Burying a greasy side chain favors binding, but burying a charge without a partner is costly, and this site mixes the two across helices, strands and loops. It belongs to a transcription activator effector binding protein from Bacillales, possibly one domain of it, and the binder is a nanobody.

Target sequence: MNLIFINSVRTNNFKDELIMKKISELWQEASTQLSSREVVIYGVYYDYESDYKGDYSLSVAIESSKAVENNVQISEDSQYEVFNVNVEDDQGIINTWKEIWSREEEGTLNRAYSYDFEKYYPDGKIEIHIAIK

Starting nanobody: QVQLQESGGGLVQAGGSLRLSCTASGRTSDILSMGWFRQAPGKDREFVAAIGWSTGRSDNAGSVKGRFTISRDNAKNTVYLQMNSLKPEDTAVYYCAAGDRDRPILNLRNVYWGQGTQVTVSS

In silico complex, binder last:
Amino acid sequence: MNLIFINSVRTNNFKDELIMKKISELWQEASTQLSSREVVIYGVYYDYESDYKGDYSLSVAIESSKAVENNVQISEDSQYEVFNVNVEDDQGIINTWKEIWSREEEGTLNRAYSYDFEKYYPDGKIEIHIAIK
Amino acid sequence: QVQLQESGGGLVQAGGSLRLSCTASGRTSDILSMGWFRQAPGKDREFVAAIGWSTGRSDNAGSVKGRFTISRDNAKNTVYLQMNSLKPEDTAVYYCAAGDRDRPILNLRNVYWGQGTQVTVSS
């Protein structure tokens, strides 16, 4: 799968006190570039410093049919566990991430820490895809 | 849980000033940051300003830089937005936002939100 990264930020969920502007502007900028498209949108987490408590990069992305110079390629041989987000719950995304972190801490989810992504469908469905070893 | 209560909204003429307040209550011991967003009719909610709870460092959106100042009072669990040189395009519902270590900010859906306070700037 080939992804075109629109933008990028570097942050930390637990230490970066100025994360609100970074996340807000990331999505606003991407929305401006994608406002006329009915496509699947990806929030891609990558370049992890360590585990989920460490620094990471986040990009908004869309899928491309071709590998081009600024594309990121996710191997089709990569193994993923897929989590469905409860979109009727305002806290659905964070609750899904808390489930992921809880299973990781318990040793029941063996994360690769390569590329993980939130997948936003045009119909409002949201999935979180976690790379596993 | 964190509950946020905004106050200070209202009607003001262009060129005027308002000061918004937002007080956090409930489980506030680990607040990471607080901030303000706004939503004008027919538009998406947009970032206005945020302040780091520990460091006191702040960020403003470019559209309000030099006109709006965010500040905090940690003892009162309160943030303030001083809005000067107000323009009609500043008319919006202003929402307080907070993130803490129990509820990390992964995207804007992860923050605690207030109910909003209306600011109307007349020409």
């Amino acid at each position: 799968m080939n992804l075109i990264f629109i933008n990028s930020v570097r942050t930390n969920n637990f230490k970066d006190e100025l994360i609100m502007k970074k996340i807000s502007e990331l999505w606003q900028e991407a929305s401006t570039q994608l406002s006329s498209r009915e496509v699947v949108i990806y929030g891609v987490y990558y370049d992890y410093e360590s585990d989920y408590k460490g620094d990471y990069s986040l990009s908004v992305a869309i899928e491309s049919s071709k590998a081009v110079e600024n594309n990121v390629q996710i191997s089709e041989d990569s193994q993923y566990e897929v989590f469905n987000v409860n979109v009727e719950d305002d806290q659905g995304i964070i609750n899904t991430w808390k489930e992921i972190w809880s299973r990781e801490e318990e040793g029941t989810l063996n994360r690769a820490y390569s590329y993980d992504f939130e997948k936003y469908y045009p119909d409002g469905k949201i999935e979180i895809h976690i790379a596993i070893k | 849980q964190v509950q946020l209560q905004e106050s200070g909204g209202g009607l003001v003429q262009a060129g005027g000033s308002l000061r918004l307040s937002c007080t956090a209550s409930g489980r506030t011991s680990d607040i990471l940051s607080m901030g303000w967003f706004r939503q004008a009719p027919g538009k998406d909610r947009e970032f206005v300003a945020a302040i780091g709870w520990s460091t006191g460092r702040s960020d403003n959106a470019g559209s309000v830089k030099g006109r709006f100042t965010i500040s905090r009072d940690n003892a009162k669990n309160t943030v303030y937005l001083q809005m000067n040189s107000l323009k009609p395009e500043d008319t919006a519902v202003y929402y307080c936002a907070a993130g803490d270590r129990d509820r990390p900010i992964l995207n804007l859906r992860n923050v605690y939100w207030g109910q909003g306070t209306q600011v109307t700037v007349s020409s």

Every structure and effect on binding here comes from computation, not experiment. Residues are numbered sequentially along each chain, not by an antibody scheme, and all mutations are in the nanobody.

## Candidate 1

Would L32N+G35R help or hurt the interaction with the target?

Prediction: Hurt, by a lot. In the starting design, L32 in CDR1 rests against target E17, and G35 just grazes target M20. The variant has no reliable pose, so its contacts are unknown. Arginine may be too large and charged for a place beside methionine, though either mutation could be responsible.

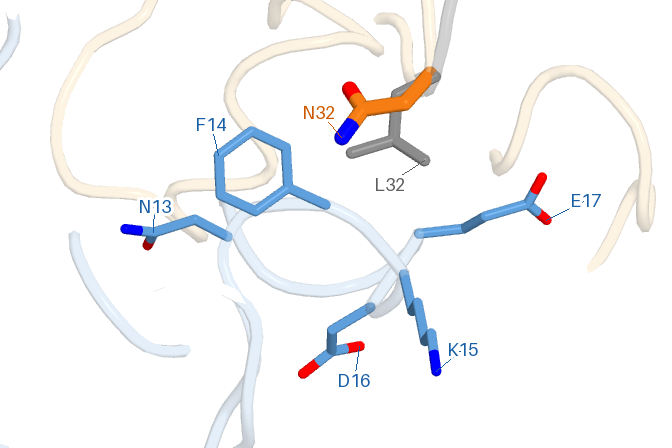
L32N, overlaid on the earlier pose near target N13 through E17, with the old side chain gray, the new one orange and target residues blue. Here and below, any dashes link polar atoms that lie close in one sampled model; the text follows the consensus of the predictions, so the two can differ.

## Candidate 2

How does S33D+G52S compare with the starting design?

Prediction: Far behind it. S33 in CDR1 lies against target E17, whereas D33 hydrogen-bonds to the backbone of target I19 and M20 and presses on M20. Position 52 in CDR2 stays marginal. Binder R57 and D59 gain salt bridges, but L32 and the backbones of S54 and T55 lose their hold on target E17. An added acid may disturb this already acidic loop.

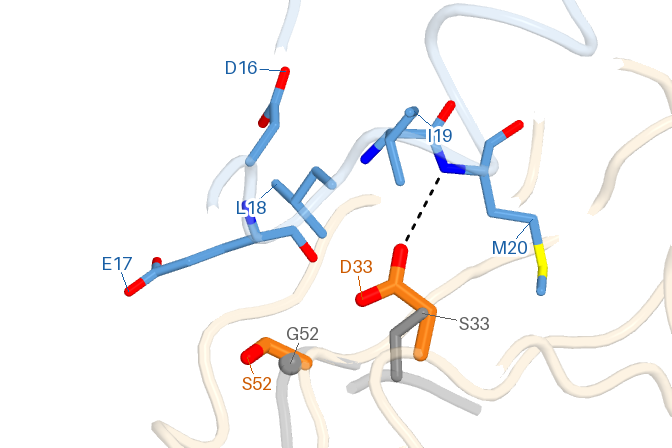
S33D+G52S beside target D16, E17, L18, I19 and M20.

## Candidate 3

Is R109N bad news for binding?

Prediction: No, it is neutral, so the starting design stays. R109 in CDR3 only brushes target D90, I93 and I126, and asparagine brushes D90 alone. Binder L106 also leaves target W101. The arginine seems to contribute little in this pose.

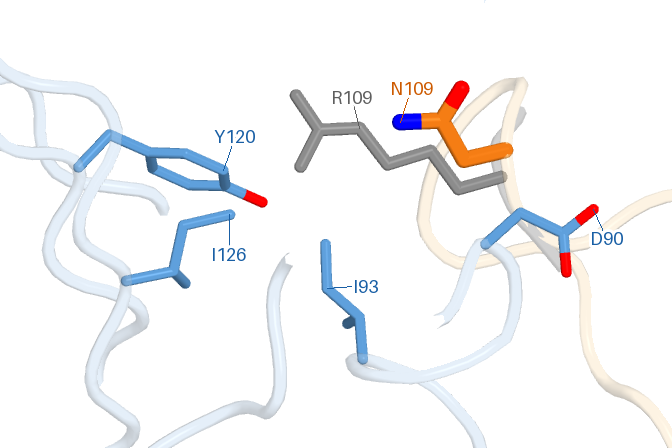
R109N near target D90, I93, Y120 and I126.

## Candidate 4

Is D102G+I105P the better binder here?

Prediction: Yes, and both CDR3 mutations carry forward. The backbone of D102 hydrogen-bonds to target K98, while G102 instead pairs backbone to backbone with target N13. P105 keeps isoleucine's contacts with target I19 and M20 and adds I23.

Elsewhere, binder S33 gains a hydrogen bond to the target E17 backbone and D59 a salt bridge with target K21, though N60, A97 and R103 lose contacts. Flexible glycine and rigid proline may together shape the loop to fit, but their shares cannot be separated.

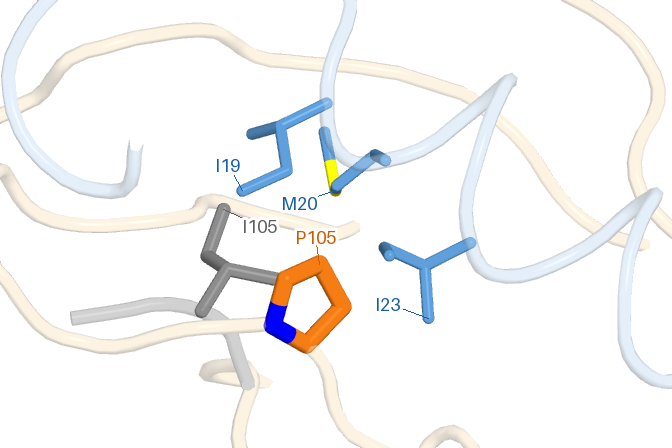
I105P against target I19, M20 and I23.

## Candidate 5

Would G52N+A97L help or hurt?

Prediction: Hurt, severely. G52 in CDR2 skims target E17, and A97 at the base of CDR3 skims target M20. With both enlarged, no dependable pose emerges. Light contact need not mean spare room, and crowding at either position is a plausible cause.

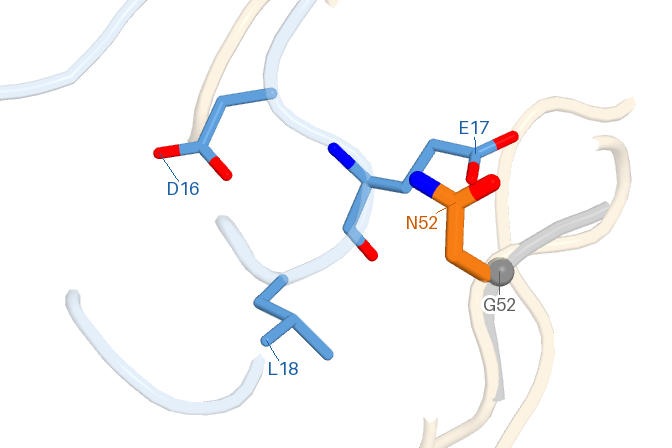
G52N, overlaid on the earlier pose near target D16, E17 and L18.

## Candidate 6

How does S33N stack up against the best design so far?

Prediction: Ahead of it, so N33 is kept. Like serine, asparagine hydrogen-bonds to the backbone of target E17 and lies against that residue, but it also reaches target M20. Binder A97 regains contact with M20 as V111 loses it. This lone mutation suggests that a slightly longer, uncharged side chain suits the position by touching both target residues.

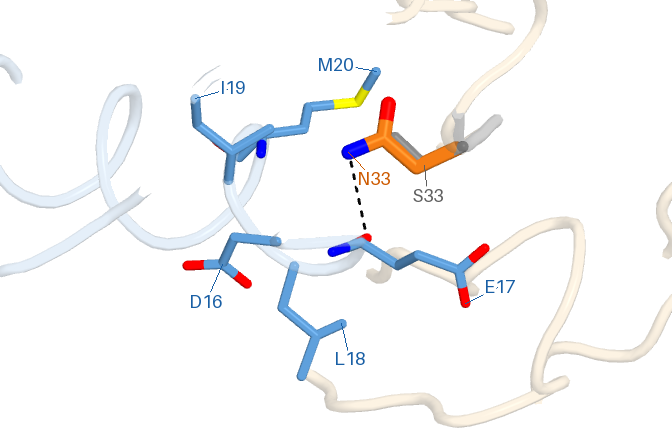
S33N beside target D16 through M20.

## Candidate 7

Does G102I+R103K spell trouble for binding?

Prediction: Yes, binding suffers greatly. I102 gives up glycine's backbone bond to target N13 and only grazes target F14. R103 sits near the like charge of target K98, and K103 escapes it but finds no lasting partner. The pose shifts, and binder F47, R101 and P105 lose contacts with target E25, F14 and I23, respectively. Branched isoleucine may not allow the turn that glycine makes.

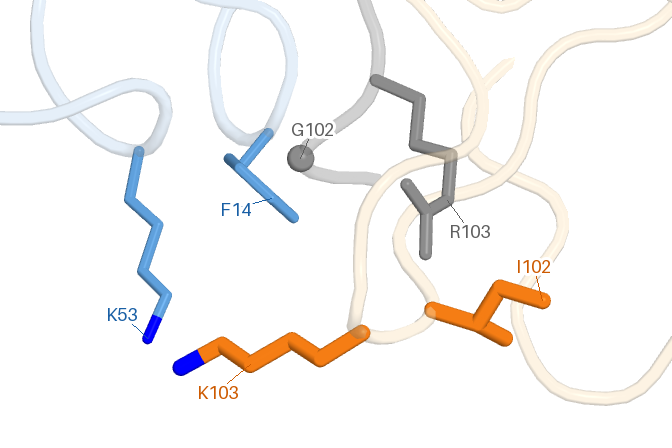
G102I+R103K near target F14 and K53, with the old binder overlaid on the new pose.

## Candidate 8

Does G102Y+R109V make a better binder?

Prediction: No, a much worse one. Tyrosine also loses the backbone bond to target N13, and merely brushes target I94, K98 and W101. R109 now rests on target I93, which the shorter valine hardly reaches. New hydrogen bonds from binder N107 and N110 do not compensate. Bulk at 102 is again a suspect, though it is not tested alone.

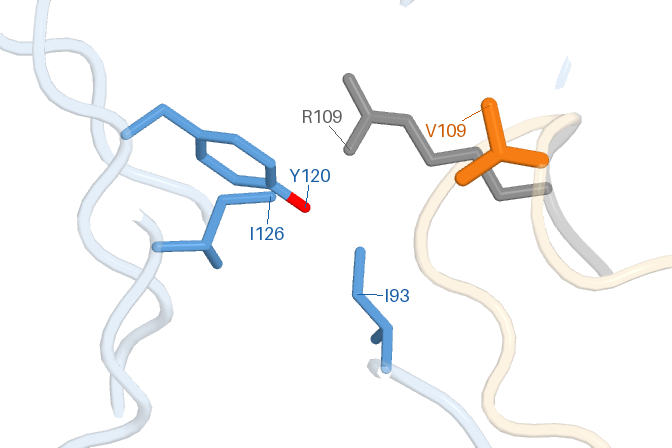
R109V near target I93, Y120 and I126.

## Candidate 9

Would L32I+T55L strengthen or weaken the interaction?

Prediction: Weaken it sharply. L32 lies across target F14, D16 and E17, while T55 in CDR2 hydrogen-bonds to target E17 through both backbone and side chain. The variant yields no trustworthy pose. Leucine lacks threonine's hydroxyl, and isoleucine branches closer to the backbone than leucine, so either change could unsettle the grip on this loop.

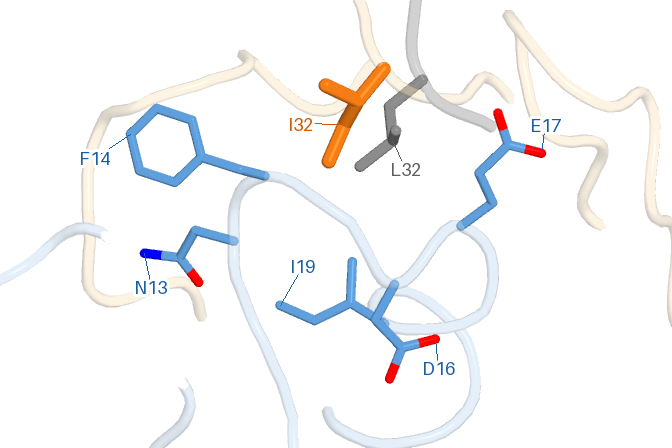
L32I beside target N13, F14, D16, E17 and I19.

## Candidate 10

Where does L32F+N33S stand against the best design so far?

Prediction: Roughly level, and it is not adopted. Phenylalanine keeps leucine's contacts and adds target K15 and I19. Serine loses asparagine's hydrogen bond to the target E17 backbone and scarcely meets E17 or M20. The ring's wider coverage may offset the loss next door.

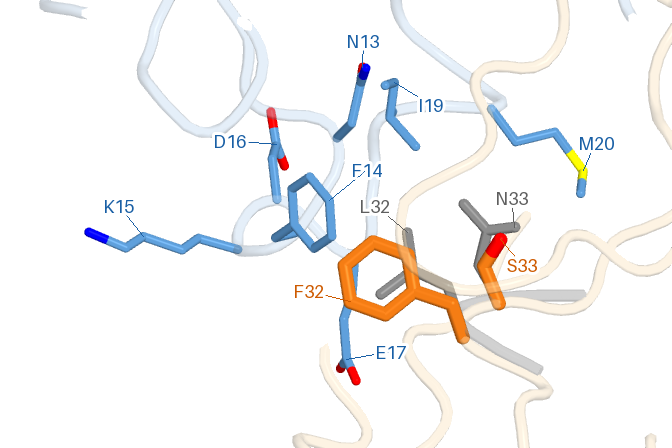
L32F+N33S along target N13 through E17, I19 and M20.

## Candidate 11

Is N107F bad news for binding?

Prediction: Yes, very bad. N107 in CDR3 rests on target W27, and so does phenylalanine. Binder L106 loses target W97, L108 loses target S24, and framework F47 trades target E25 for S24. Pairing aromatic rings sounds attractive, but the larger side chain may displace its neighbors in the loop.

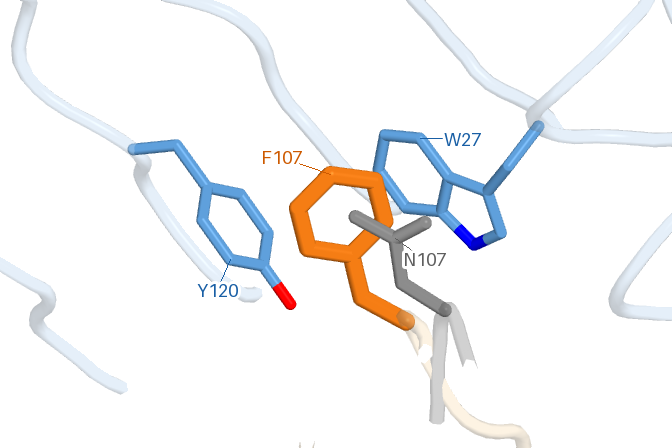
N107F near target W27 and Y120.

## Candidate 12

Is L32N+D59E an improvement on the best design so far?

Prediction: No, it binds far more weakly. N32 retains target E17 but loses F14 and D16, and binder N33 loses its hydrogen bond to the E17 backbone. In CDR2, E59 touches target L18 and K21 without forming aspartate's salt bridge to K21. Keeping a charge need not keep its geometry, and both losses may matter.

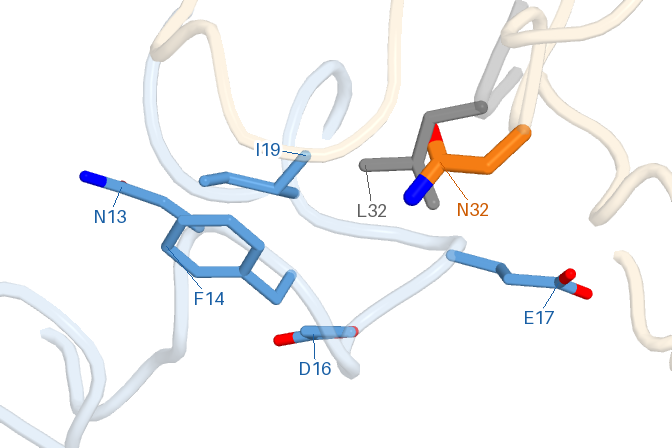
L32N beside target N13, F14, D16, E17 and I19.

## Candidate 13

Would R103Q+P105G help or hurt?

Prediction: Hurt, substantially. Q103 removes the like-charge pairing with target K98 and settles on target I94. G105 gains a backbone hydrogen bond to target Y56 but gives up proline's contacts with target I19 and I23. Binder P104 moves from target N13 onto W97 and W101. Losing proline's nonpolar ring and stiffness may outweigh any electrostatic relief.

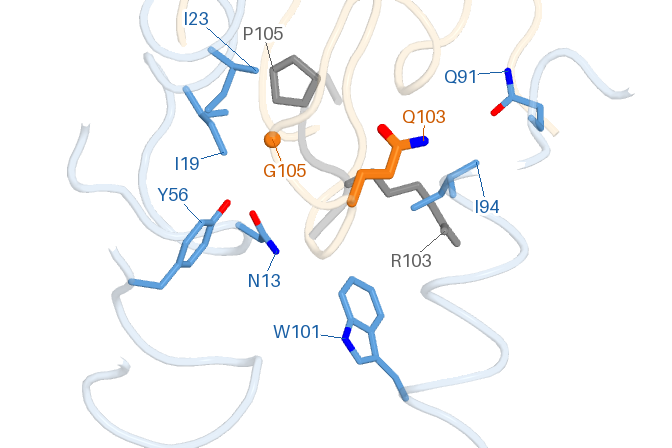
R103Q+P105G among target N13, I19, I23, Y56, Q91, I94 and W101.

## Candidate 14

How does R57L+N110G measure up to the best design so far?

Prediction: Ahead of it, and both mutations are kept. Position 57 in CDR2 only skims target L18, whether arginine or leucine. N110 in CDR3 touches target I94, while glycine makes no persistent contact.

The mutated residues' own contacts do not explain the gain. Elsewhere, binder A50, R103 and P104 pick up target M20, I94 and W101, respectively, while L108 leaves target S24. The loops may be settling more comfortably, but neither mutation can claim the credit.

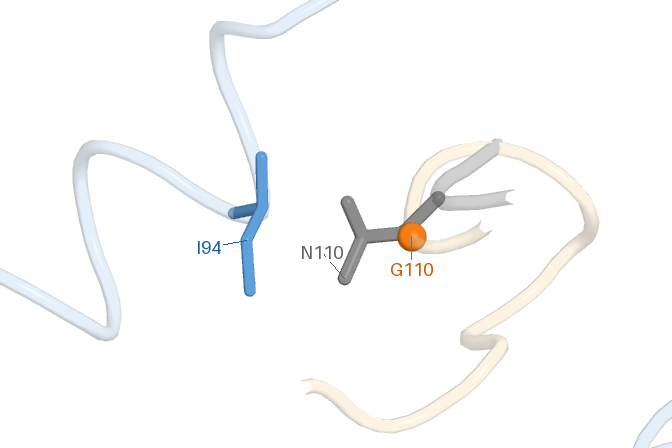
N110G near target I94.

## Candidate 15

With L57 and G110 in place, is N107F a problem for binding?

Prediction: Yes, a serious one. Phenylalanine again keeps asparagine's contact with target W27. Binder R101 gains a hydrogen bond to the target F14 backbone, but in CDR1, L32 loses target F14 and N33 no longer lies against target E17. The contacts lost differ from before, which suggests a general disturbance of the fit.

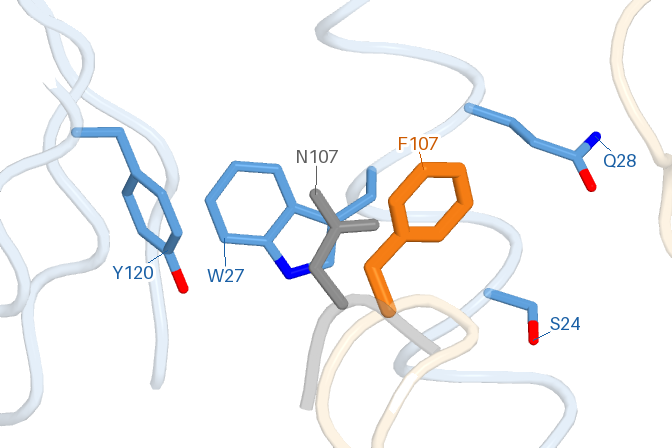
N107F near target S24, W27, Q28 and Y120.

## Candidate 16

Is N33S+N107F the stronger binder?

Prediction: No, it is much weaker. S33 loses the hydrogen bond to the target E17 backbone and most contact with E17 and M20, while F107 stays on target W27. Binder S54 gains a hydrogen bond to target E17, but F47 loses target E25 and its backbone bond to Q28. Each mutation is disfavored by an earlier single-change comparison, so both probably contribute.

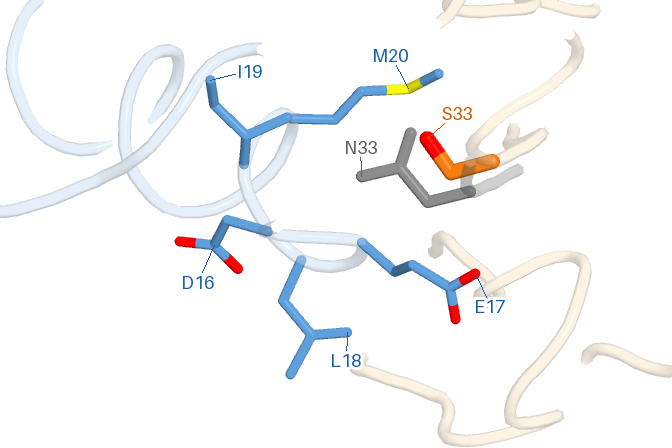
N33S beside target D16 through M20.

## What does this target want?

The best design overall is candidate 14, carrying S33N+R57L+D102G+I105P+N110G. It is predicted to bind far better than the starting nanobody, with a confidently modelled interface.

Final nanobody: QVQLQESGGGLVQAGGSLRLSCTASGRTSDILNMGWFRQAPGKDREFVAAIGWSTGLSDNAGSVKGRFTISRDNAKNTVYLQMNSLKPEDTAVYYCAAGDRGRPPLNLRGVYWGQGTQVTVSS

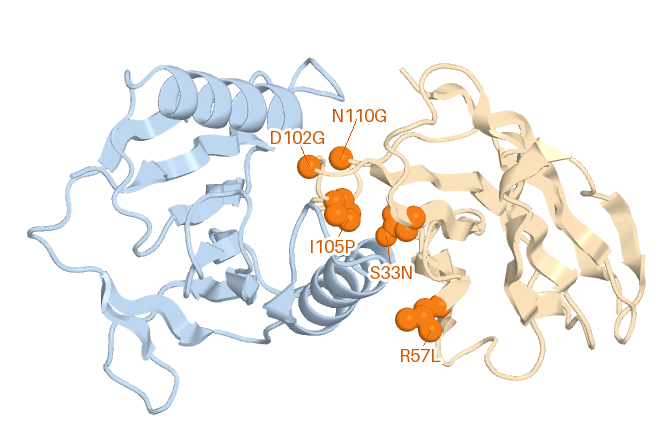
The final complex, with the target pale blue, the binder pale orange and side chains that differ from the start as orange spheres.

Around target E17, the predictions favor uncharged hydrogen-bonding partners: binder N33, T55 and the backbone of residues 53 to 55. Next to these, position 32 suits leucine, or possibly phenylalanine, lying across the target's F14 loop. Binder D59 supplies a short acid for target K21.

On the helices, the predictions favor close nonpolar contact. Binder F37, A50 and A97 meet target M20, and F47 covers target K21 and E25. In CDR3, G102 pairs with the target N13 backbone, P104 meets target W101, P105 fits against target I19, M20 and I23, and L106 covers target I93 and I94. Position 107 prefers compact asparagine beside target W27, while L57 and G110 are favored as a pair despite little direct contact.

The clearest thing to avoid is phenylalanine at binder position 107. With less certainty, because these mutations come in pairs, the predictions also discourage enlarging binder positions 35, 52, 97 or 102, placing an acid at 33, and giving up T55, D59 or P105.